# Designing a minibinder against a Poecilia myosin heavy chain

The target was the fast skeletal muscle-like myosin heavy chain from Poecilia, or possibly one domain of it.

Target sequence: MGYAEMEAYGPAAIYLRKPERERIEAQTAPFDAKTAYFVADADEMYLKCKVVKREGGQATVETLESKKTVTVKEDDIHPRNPPKFDKIEDMAMMTHLNEPCVLYNLKERYASWMIYTYSGLFCVVVNPYKWLPVYDAIVVAGYRGKKRIEAPPHIFSISDNAYQFMLTDRENQSVLIT

Starting minibinder: RRILSAEEFLDALLNGNSFTHVFLDPEEVEDVDEDARALLELLLRFAKRNPDFVAVVAFVDPDDDLHIIVFSFPPDED

Computed backbone of the complex, before any changes:
């Protein structure tokens, strides 16, 4: 799988799809389904953790980033997906579809400025509060005639009105080259 | 009652994401099914704890009409 189809998007490519190397590395990344969880957190809603032990309806977990150990009820932990689901483009395709999985997928895509994510019929957009080149003419051209599954998540793939709006505003300077 | 048109949404993003927020109570959005409502309520809870977070949910209903729901939370005044 190459990046050839993403070259059509020019500078926007990195904001539309994660790097191919990252996808390939995720295929072989170690993952232990028995211990890979989220734990509820009062400040961050959820944190990534590793289950250390389970006893009597409780789980002792270690948070991945802060390395804190806490003991909580098993109802307060939720399974994580394997790395092949990292930054997934359609969250309806996750093996574990739960609140922390949705929130972390959106957070991780947003950290790479990939502001569009599908969830079944829906397109979730997180406001970047800055200009991104994902509306440039090269992107408009790259989405022309493509089905939703043939291109990265974008509002252009789910609404003809949005796409036609950008065609009108972005191409009204068309010039015949003799 | 504040569902943006596709043109309004794109205008906001093109202008450096200065679009006016439209706050909707998820219970007042009648065009969405239960799974969509659950997603909207989740994003609402997250946005309340993360005041810089603004989420826009776009979906196409069975009649191919685009619906855009905007969550934007101003900072607490207190």
């Amino acid at each position: 799988m190459g990046y050839a189809e993403m070259e059509a998007y020019g500078p926007a490519a990195i904001y539309l799809r994660k790097p191919e190397r990252e996808r390939i590395e995720a295929q072989t990344a170690p993952f232990d389904a028995k211990t890979a969880y989220f734990v509820a957190d009062a400040d961050e809603m959820y944190l990534k953790c590793k289950v250390v032990k389970r006893e009597g309806g409780q789980a002792t977990v270690e948070t991945l980033e802060s390395k804190k150990t806490v003991t909580v009820k098993e109802d307060d932990i939720h399974p994580r997906n394997p790395p092949k689901f990292d930054k997934i483009e359609d969250m309806a395709m996750m093996t574990h579809l739960n609140e922390p999985c949705v929130l972390y997928n959106l957070k991780e895509r947003y950290a790479s400025w990939m502001i569009y994510t599908y969830s079944g019929l829906f397109c979730v957009v997180v406001n970047p509060y800055k200009w991104l080149p994902v509306y440039d003419a090269i992107v408009v051209a790259g989405y022309r005639g493509k089905k939703r599954i043939e291109a990265p998540p974008h509002i252009f793939s789910i609404s003809d009105n949005a796409y036609q709006f950008m065609l009108t505003d972005r191409e009204n300077q068309s010039v015949l080259i003799t | 009652r504040r569902i943006l048109s596709a043109e309004e949404f794109l205008d906001a993003l093109l202008n450096g994401n200065s679009f006016t927020h439209v706050f909707l109570d998820p219970e007042e959005v009648e065009d969405v099914d239960e799974d969509a409502r659950a997603l909207l309520e989740l994003l609402l809870r997250f946005a309340k704890r993360n005041p810089d977070f603004v989420a826009v949910v776009a979906f196409v209903d069975p009649d191919d009409d685009l619906h855009i729901i905007v969550f934007s939370f101003p900072p607490d005044e207190d």

All structures and changes in binding described here were computed, not measured.

## The second strand and the helices

When the binder was given V57G, it was predicted to bind the target worse. Val57, on the binder's second strand, had rested against the target's Phe122, and the mutant could not be placed reliably. Glycine removes that hydrophobic surface and makes a strand more flexible, either of which could have been responsible.

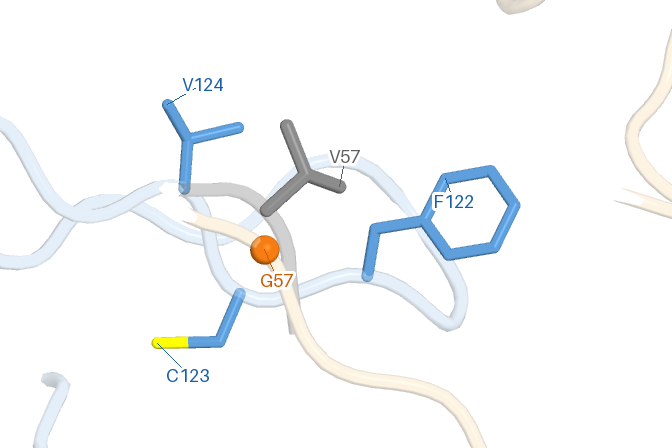
V57G laid onto the earlier design's pose near target Phe122, Cys123 and Val124, with the old side chain gray, the new one orange and target residues blue. Throughout, dashed lines are the polar contacts of just the one model drawn; the text goes by what most predictions agree on, which may be fewer bonds.

Following E7Q and R45E, modelled binding fell below that of the baseline, still the starting design. Glu7, in the binder's first helix, had leaned on target Phe165, while Arg45, in the second, had formed a salt bridge with target Glu99. The mutant's position was uncertain. Putting one acid opposite another is the obvious suspect, although the substitutions were not tested separately.

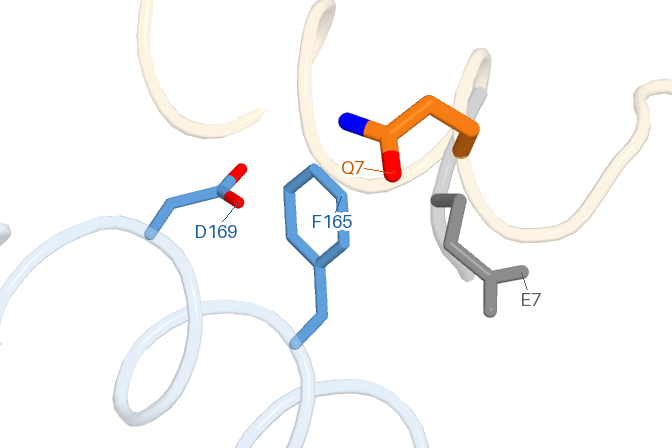
E7Q laid onto the earlier design's pose near target Phe165 and Asp169.

Mutant L10I behaved in the predictions much like the baseline and was not kept. Leu10, in the first helix, had nestled among the target's Tyr135, Ala162, Phe165 and Met166, whereas isoleucine only grazed Ile155 and Met166. Losing so much packing at no evident cost suggested that this patch contributed little.

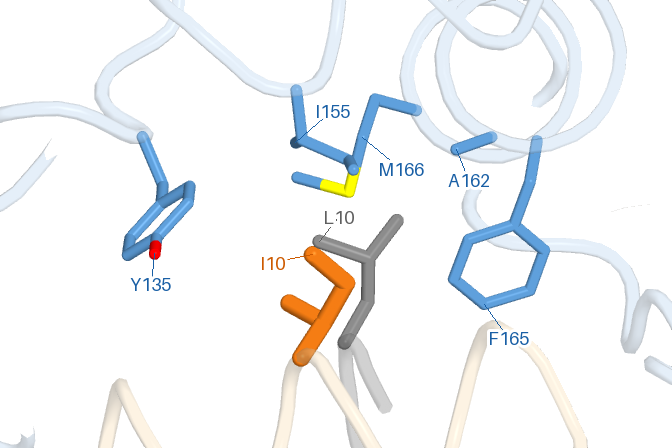
L10I with target Tyr135, Ile155, Ala162, Phe165 and Met166.

With E7D and A36V, the binder was expected to bind about as well as before, and the baseline stood. The shorter Asp7 no longer reached target Phe165, and binder Leu10 lost touch with target Tyr135. In the second helix, Val36 met target Phe122 just as alanine had. Unless the effects cancelled, the first helix's contacts again looked dispensable.

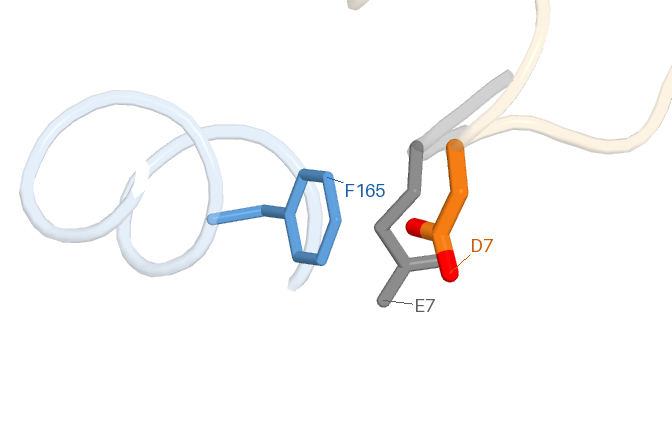
E7D beside target Phe165.

After R45H and A58V, predicted binding was worse, and no dependable arrangement of the complex emerged. Histidine is shorter than arginine and mostly uncharged, so it is a poor partner for target Glu99. Ala58, on the second strand, had made a backbone hydrogen bond with target Cys123, and a branched side chain might have crowded that pairing. Either could explain the result.

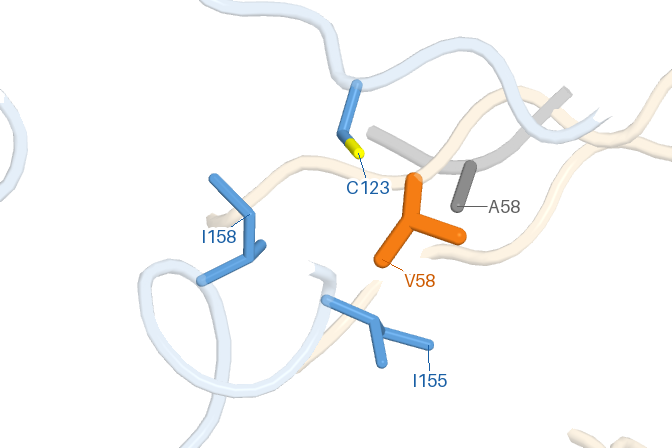
A58V with target Cys123, Ile155 and Ile158.

## The loops and the N-terminus

Mutant V54L was modelled as a compromised binder. Val54, in the loop leading into the second strand, had lain against target Asn127 and hydrogen-bonded to it backbone to backbone. With leucine, the docking became uncertain. Extra, purely hydrophobic bulk may have been a poor match for this polar neighbour.

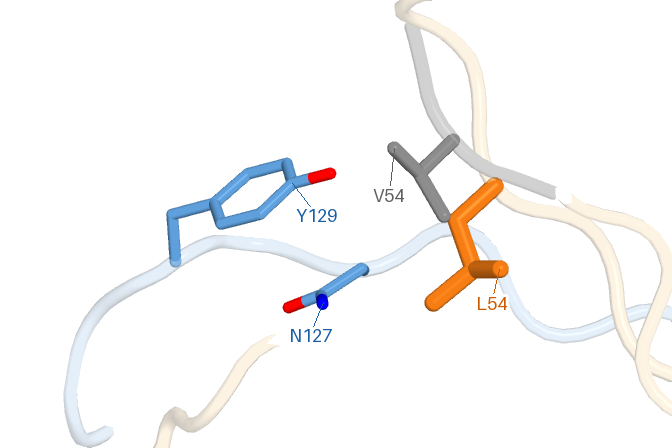
V54L with target Asn127 and Tyr129.

Given A6P and V54Q, the binder was predicted to bind far better, and this mutant became the baseline. Gln54 kept the backbone bond to target Asn127, added hydrogen bonds to Asn127 and Tyr129, and lay against the Tyr129 ring. Ala6, in the first helix, had touched target Asn161 and Ala162, whereas Pro6 only brushed Asn127.

The binder also settled differently. Its Glu7 left target Phe165 and its Leu10 left Tyr135 and Met166, while its Ile3, Leu4 and Phe9 picked up target Tyr129, Lys130 and Val126, respectively. Glutamine's amide offers an attractive explanation, since it can make bonds that valine and leucine cannot, but the proline may have driven the rearrangement and the credit cannot be divided.

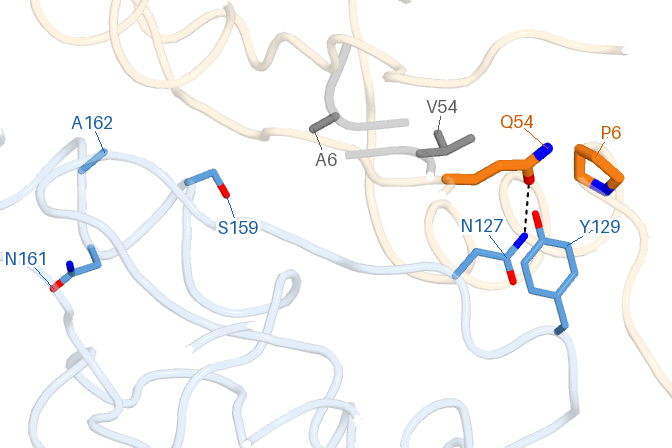
V54Q and A6P with target Asn127, Tyr129, Ser159, Asn161 and Ala162.

Following F53Y, computed binding was far worse than the baseline's. Phe53, in the same binder loop as Gln54, had sat against target Val126, and the mutant found no convincing placement. Tyrosine adds only a hydroxyl, so the site probably lacked either room or a hydrogen-bonding partner for it.

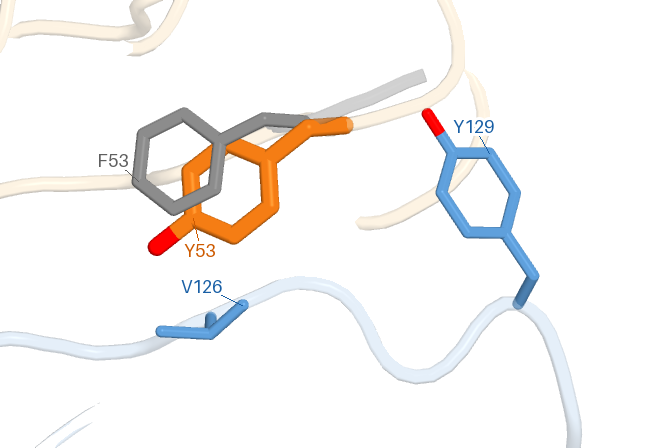
F53Y laid onto the earlier design's pose near target Val126 and Tyr129.

The mutant carrying N17S and R45W came out as a severely compromised binder in the predictions, with its location on the target unresolved. Asn17, in the loop after the first helix, had contacted target Phe156, which serine might not reach. Tryptophan could not reproduce Arg45's salt bridge to target Glu99. Every replacement of Arg45 had accompanied a predicted loss, though always alongside another substitution.

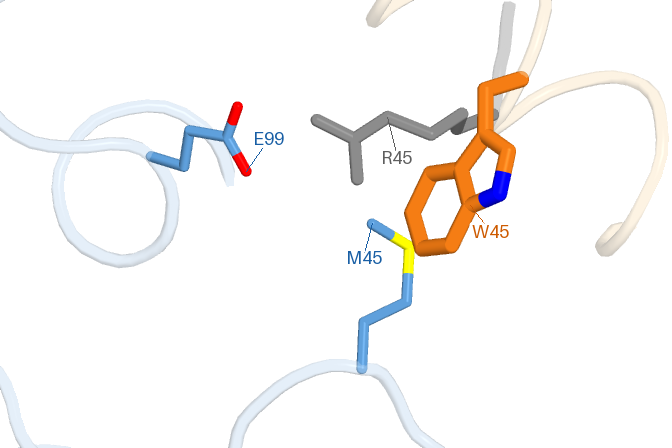
R45W laid onto the earlier design's pose near target Met45 and Glu99.

When the binder received R2L, it was expected to bind far worse. Arg2, in the N-terminal tail, had made a backbone hydrogen bond with target Trp131, but Leu2 made no lasting contact. The binder moved, and its Ile3, Leu4 and Phe9 lost their recently acquired partners, while Phe9, Leu10 and Leu14 met target Ile155, Met166 and Trp131. Leucine seemed to favor an arrangement closer to the starting one, for reasons the contacts did not reveal.

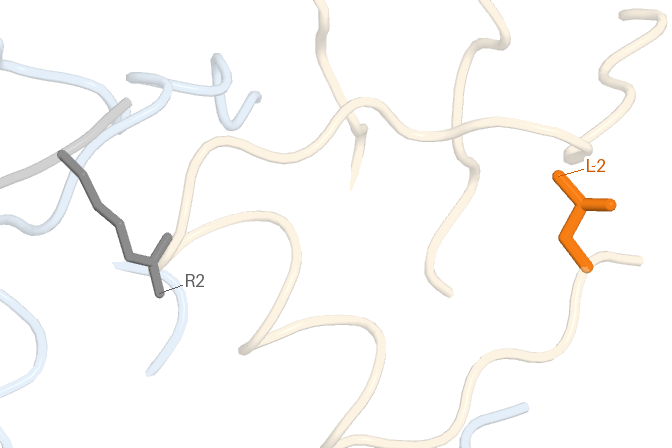
R2L, with the old binder laid onto the new pose and no target residue near enough to draw.

After I3P, the target was predicted to be bound better than by the baseline, and the substitution was carried forward. Proline lay against target Tyr129 as isoleucine had, and binder Leu40 gained a contact with target Phe122. Proline stacks well on aromatic rings and restricts the backbone, so it may have steadied the tail.

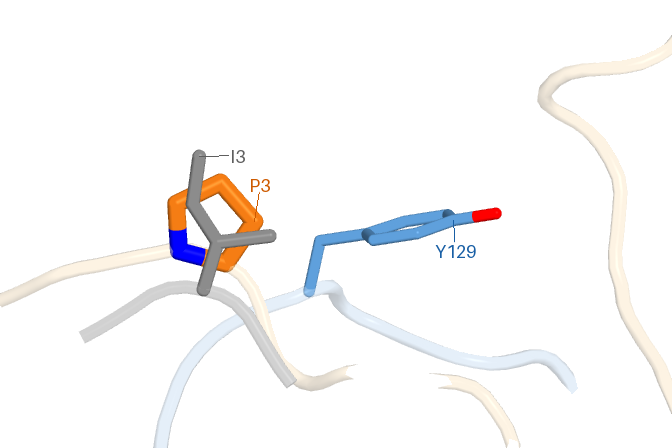
I3P beside target Tyr129, with the old binder laid onto the new pose.

## The second helix and the strand pairing

Mutant R1K with L43A behaved as a much poorer binder in the modelling and could not be docked with confidence. Arg1, at the tip of the tail, had had no consistent partner, and lysine preserved its charge. Leu43, in the second helix, had covered target Val124. A cavity left by alanine is the likelier cause, though the pair does not prove it.

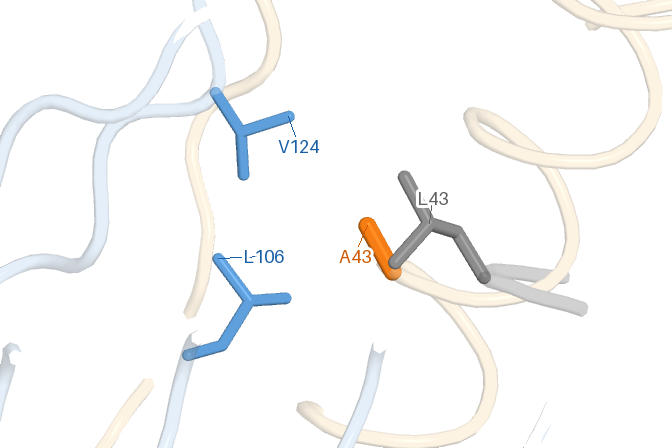
L43A with target Leu106 and Val124.

Given V56R, the binder was predicted to bind far worse. On the second strand, Arg56 retained the backbone hydrogen bond to target Val125 but lost valine's packing against it. The binder was displaced, its Leu39 reaching target Val124 while its Phe9 came away from Val125, Val126 and Asn127. A long, charged side chain apparently fitted poorly here, and strand pairing alone did not compensate.

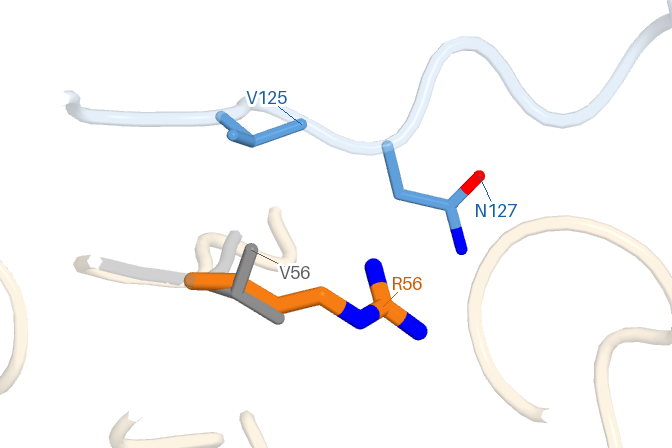
V56R with target Val125 and Asn127.

Following D35Y and R49G, both in the second helix, modelled binding was worse and the binder sat differently. Asp35 had had no regular partner, whereas Tyr35 touched target Leu97 and hydrogen-bonded to Ser119. Gly49, however, gave up arginine's hydrogen bonds to the backbone of target Ala42 and Asp43, along with its packing against Met45. That loss, perhaps with a loosened helix, may have outweighed whatever tyrosine offered.

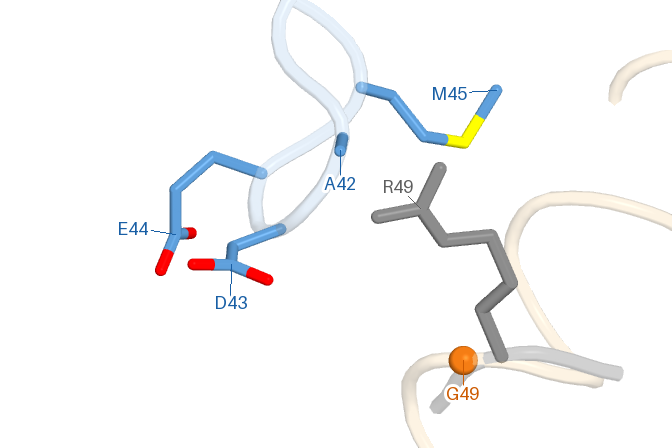
R49G with target Ala42, Asp43, Glu44 and Met45.

## The tail and the strands

Mutant P3K was computed to be roughly equivalent to the baseline, so proline stayed. The binder shifted, but Lys3 still lay against target Tyr129, presumably through its aliphatic stem. Proline's rigidity was therefore not essential. Perhaps both residues simply suited the tail better than the β-branched isoleucine.

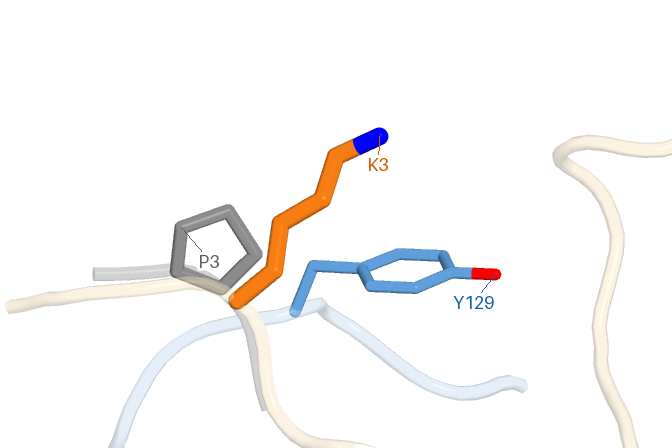
P3K beside target Tyr129.

With F59W, the binder was expected to bind better, and this mutant became the baseline. Trp59, on the second strand, met target Phe122 as phenylalanine had, with some repositioning of the binder. The broader indole may have covered that ring more fully, although no new partner appeared to account for the gain.

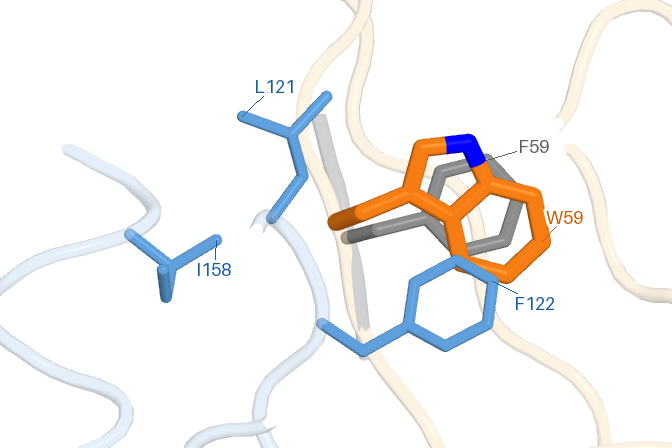
F59W with target Leu121, Phe122 and Ile158.

After Q54R and L66W, predicted binding was far worse than the baseline's. Arg54 kept the backbone bond to target Asn127 and touched both Asn127 and Tyr129, but glutamine's additional hydrogen bonds were gone. On the third strand, Leu66 had only skimmed target Ile158 and Ser159, whereas tryptophan pressed against both and Ile155. The binder moved, and either the lost bonds or the added bulk could have been to blame.

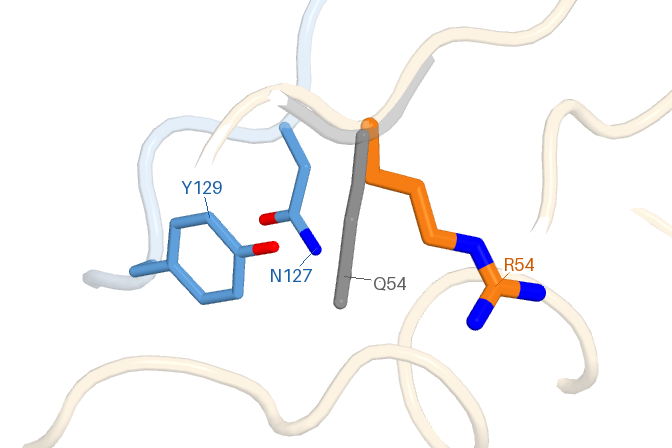
Q54R with target Asn127 and Tyr129.

Mutant R2G was modelled as about equal to the baseline and was not adopted. By this stage Arg2 only brushed target Thr178, and glycine made similarly faint contact with Lys130, Trp131 and Ile177. Arginine was thus dispensable in this background, hinting that the earlier R2L result reflected leucine itself or the tail's earlier arrangement.

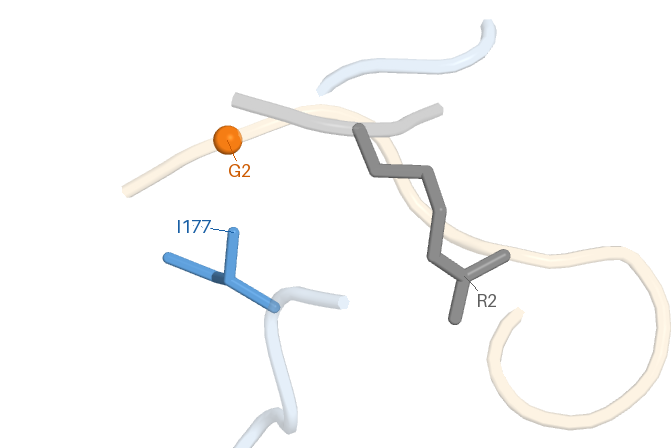
R2G near target Ile177, with the old binder laid onto the new pose.

## What the target wants from a binder

The best design carried I3P, A6P, V54Q and F59W. It was predicted to bind far better than the starting design, with a confidently modelled interface.

Final minibinder: RRPLSPEEFLDALLNGNSFTHVFLDPEEVEDVDEDARALLELLLRFAKRNPDFQAVVAWVDPDDDLHIIVFSFPPDED

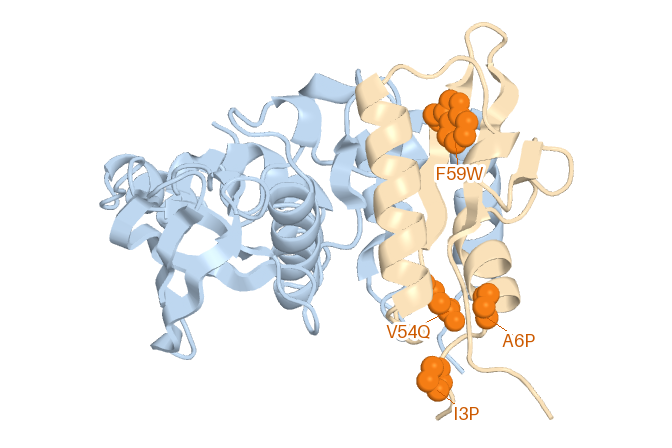
The final complex, with the target pale blue, the binder pale orange and the side chains that differ from the start as orange spheres.

The predictions favored a binder that paired with the target's strand, through the backbones of binder Gln54, Val56 and Ala58 to target Asn127, Val125 and Cys123. Around that pairing they favored hydrophobic side chains: valine at 56 and 57, phenylalanine at 53 against target Val126, and probably leucine at 43. Target Phe122 was the hub, surrounded by binder Val32, Ala36, Leu39, Leu40, Val57 and Trp59, with tryptophan preferred to phenylalanine at 59.

At the edges, the favored design placed glutamine at 54 to hydrogen-bond with target Asn127 and Tyr129, and proline at 3, where lysine served about equally, against Tyr129. Its second helix laid Leu42 and Phe46 against target Leu103, with Arg45 facing Glu99 and Arg49 reaching the backbone of Ala42 and Asp43. Support for Gln54, Pro6, Leu43 and both arginines came from paired substitutions, so their individual contributions remained uncertain.

The predictions argued against glycine at 57, arginine at 56, tyrosine at 53, and leucine at 2 or 54. They gave little reason to preserve the first helix's original contacts around target Phe165, and mutants that added contacts at 35 or 66 while giving up hydrogen bonds elsewhere were predicted to bind worse.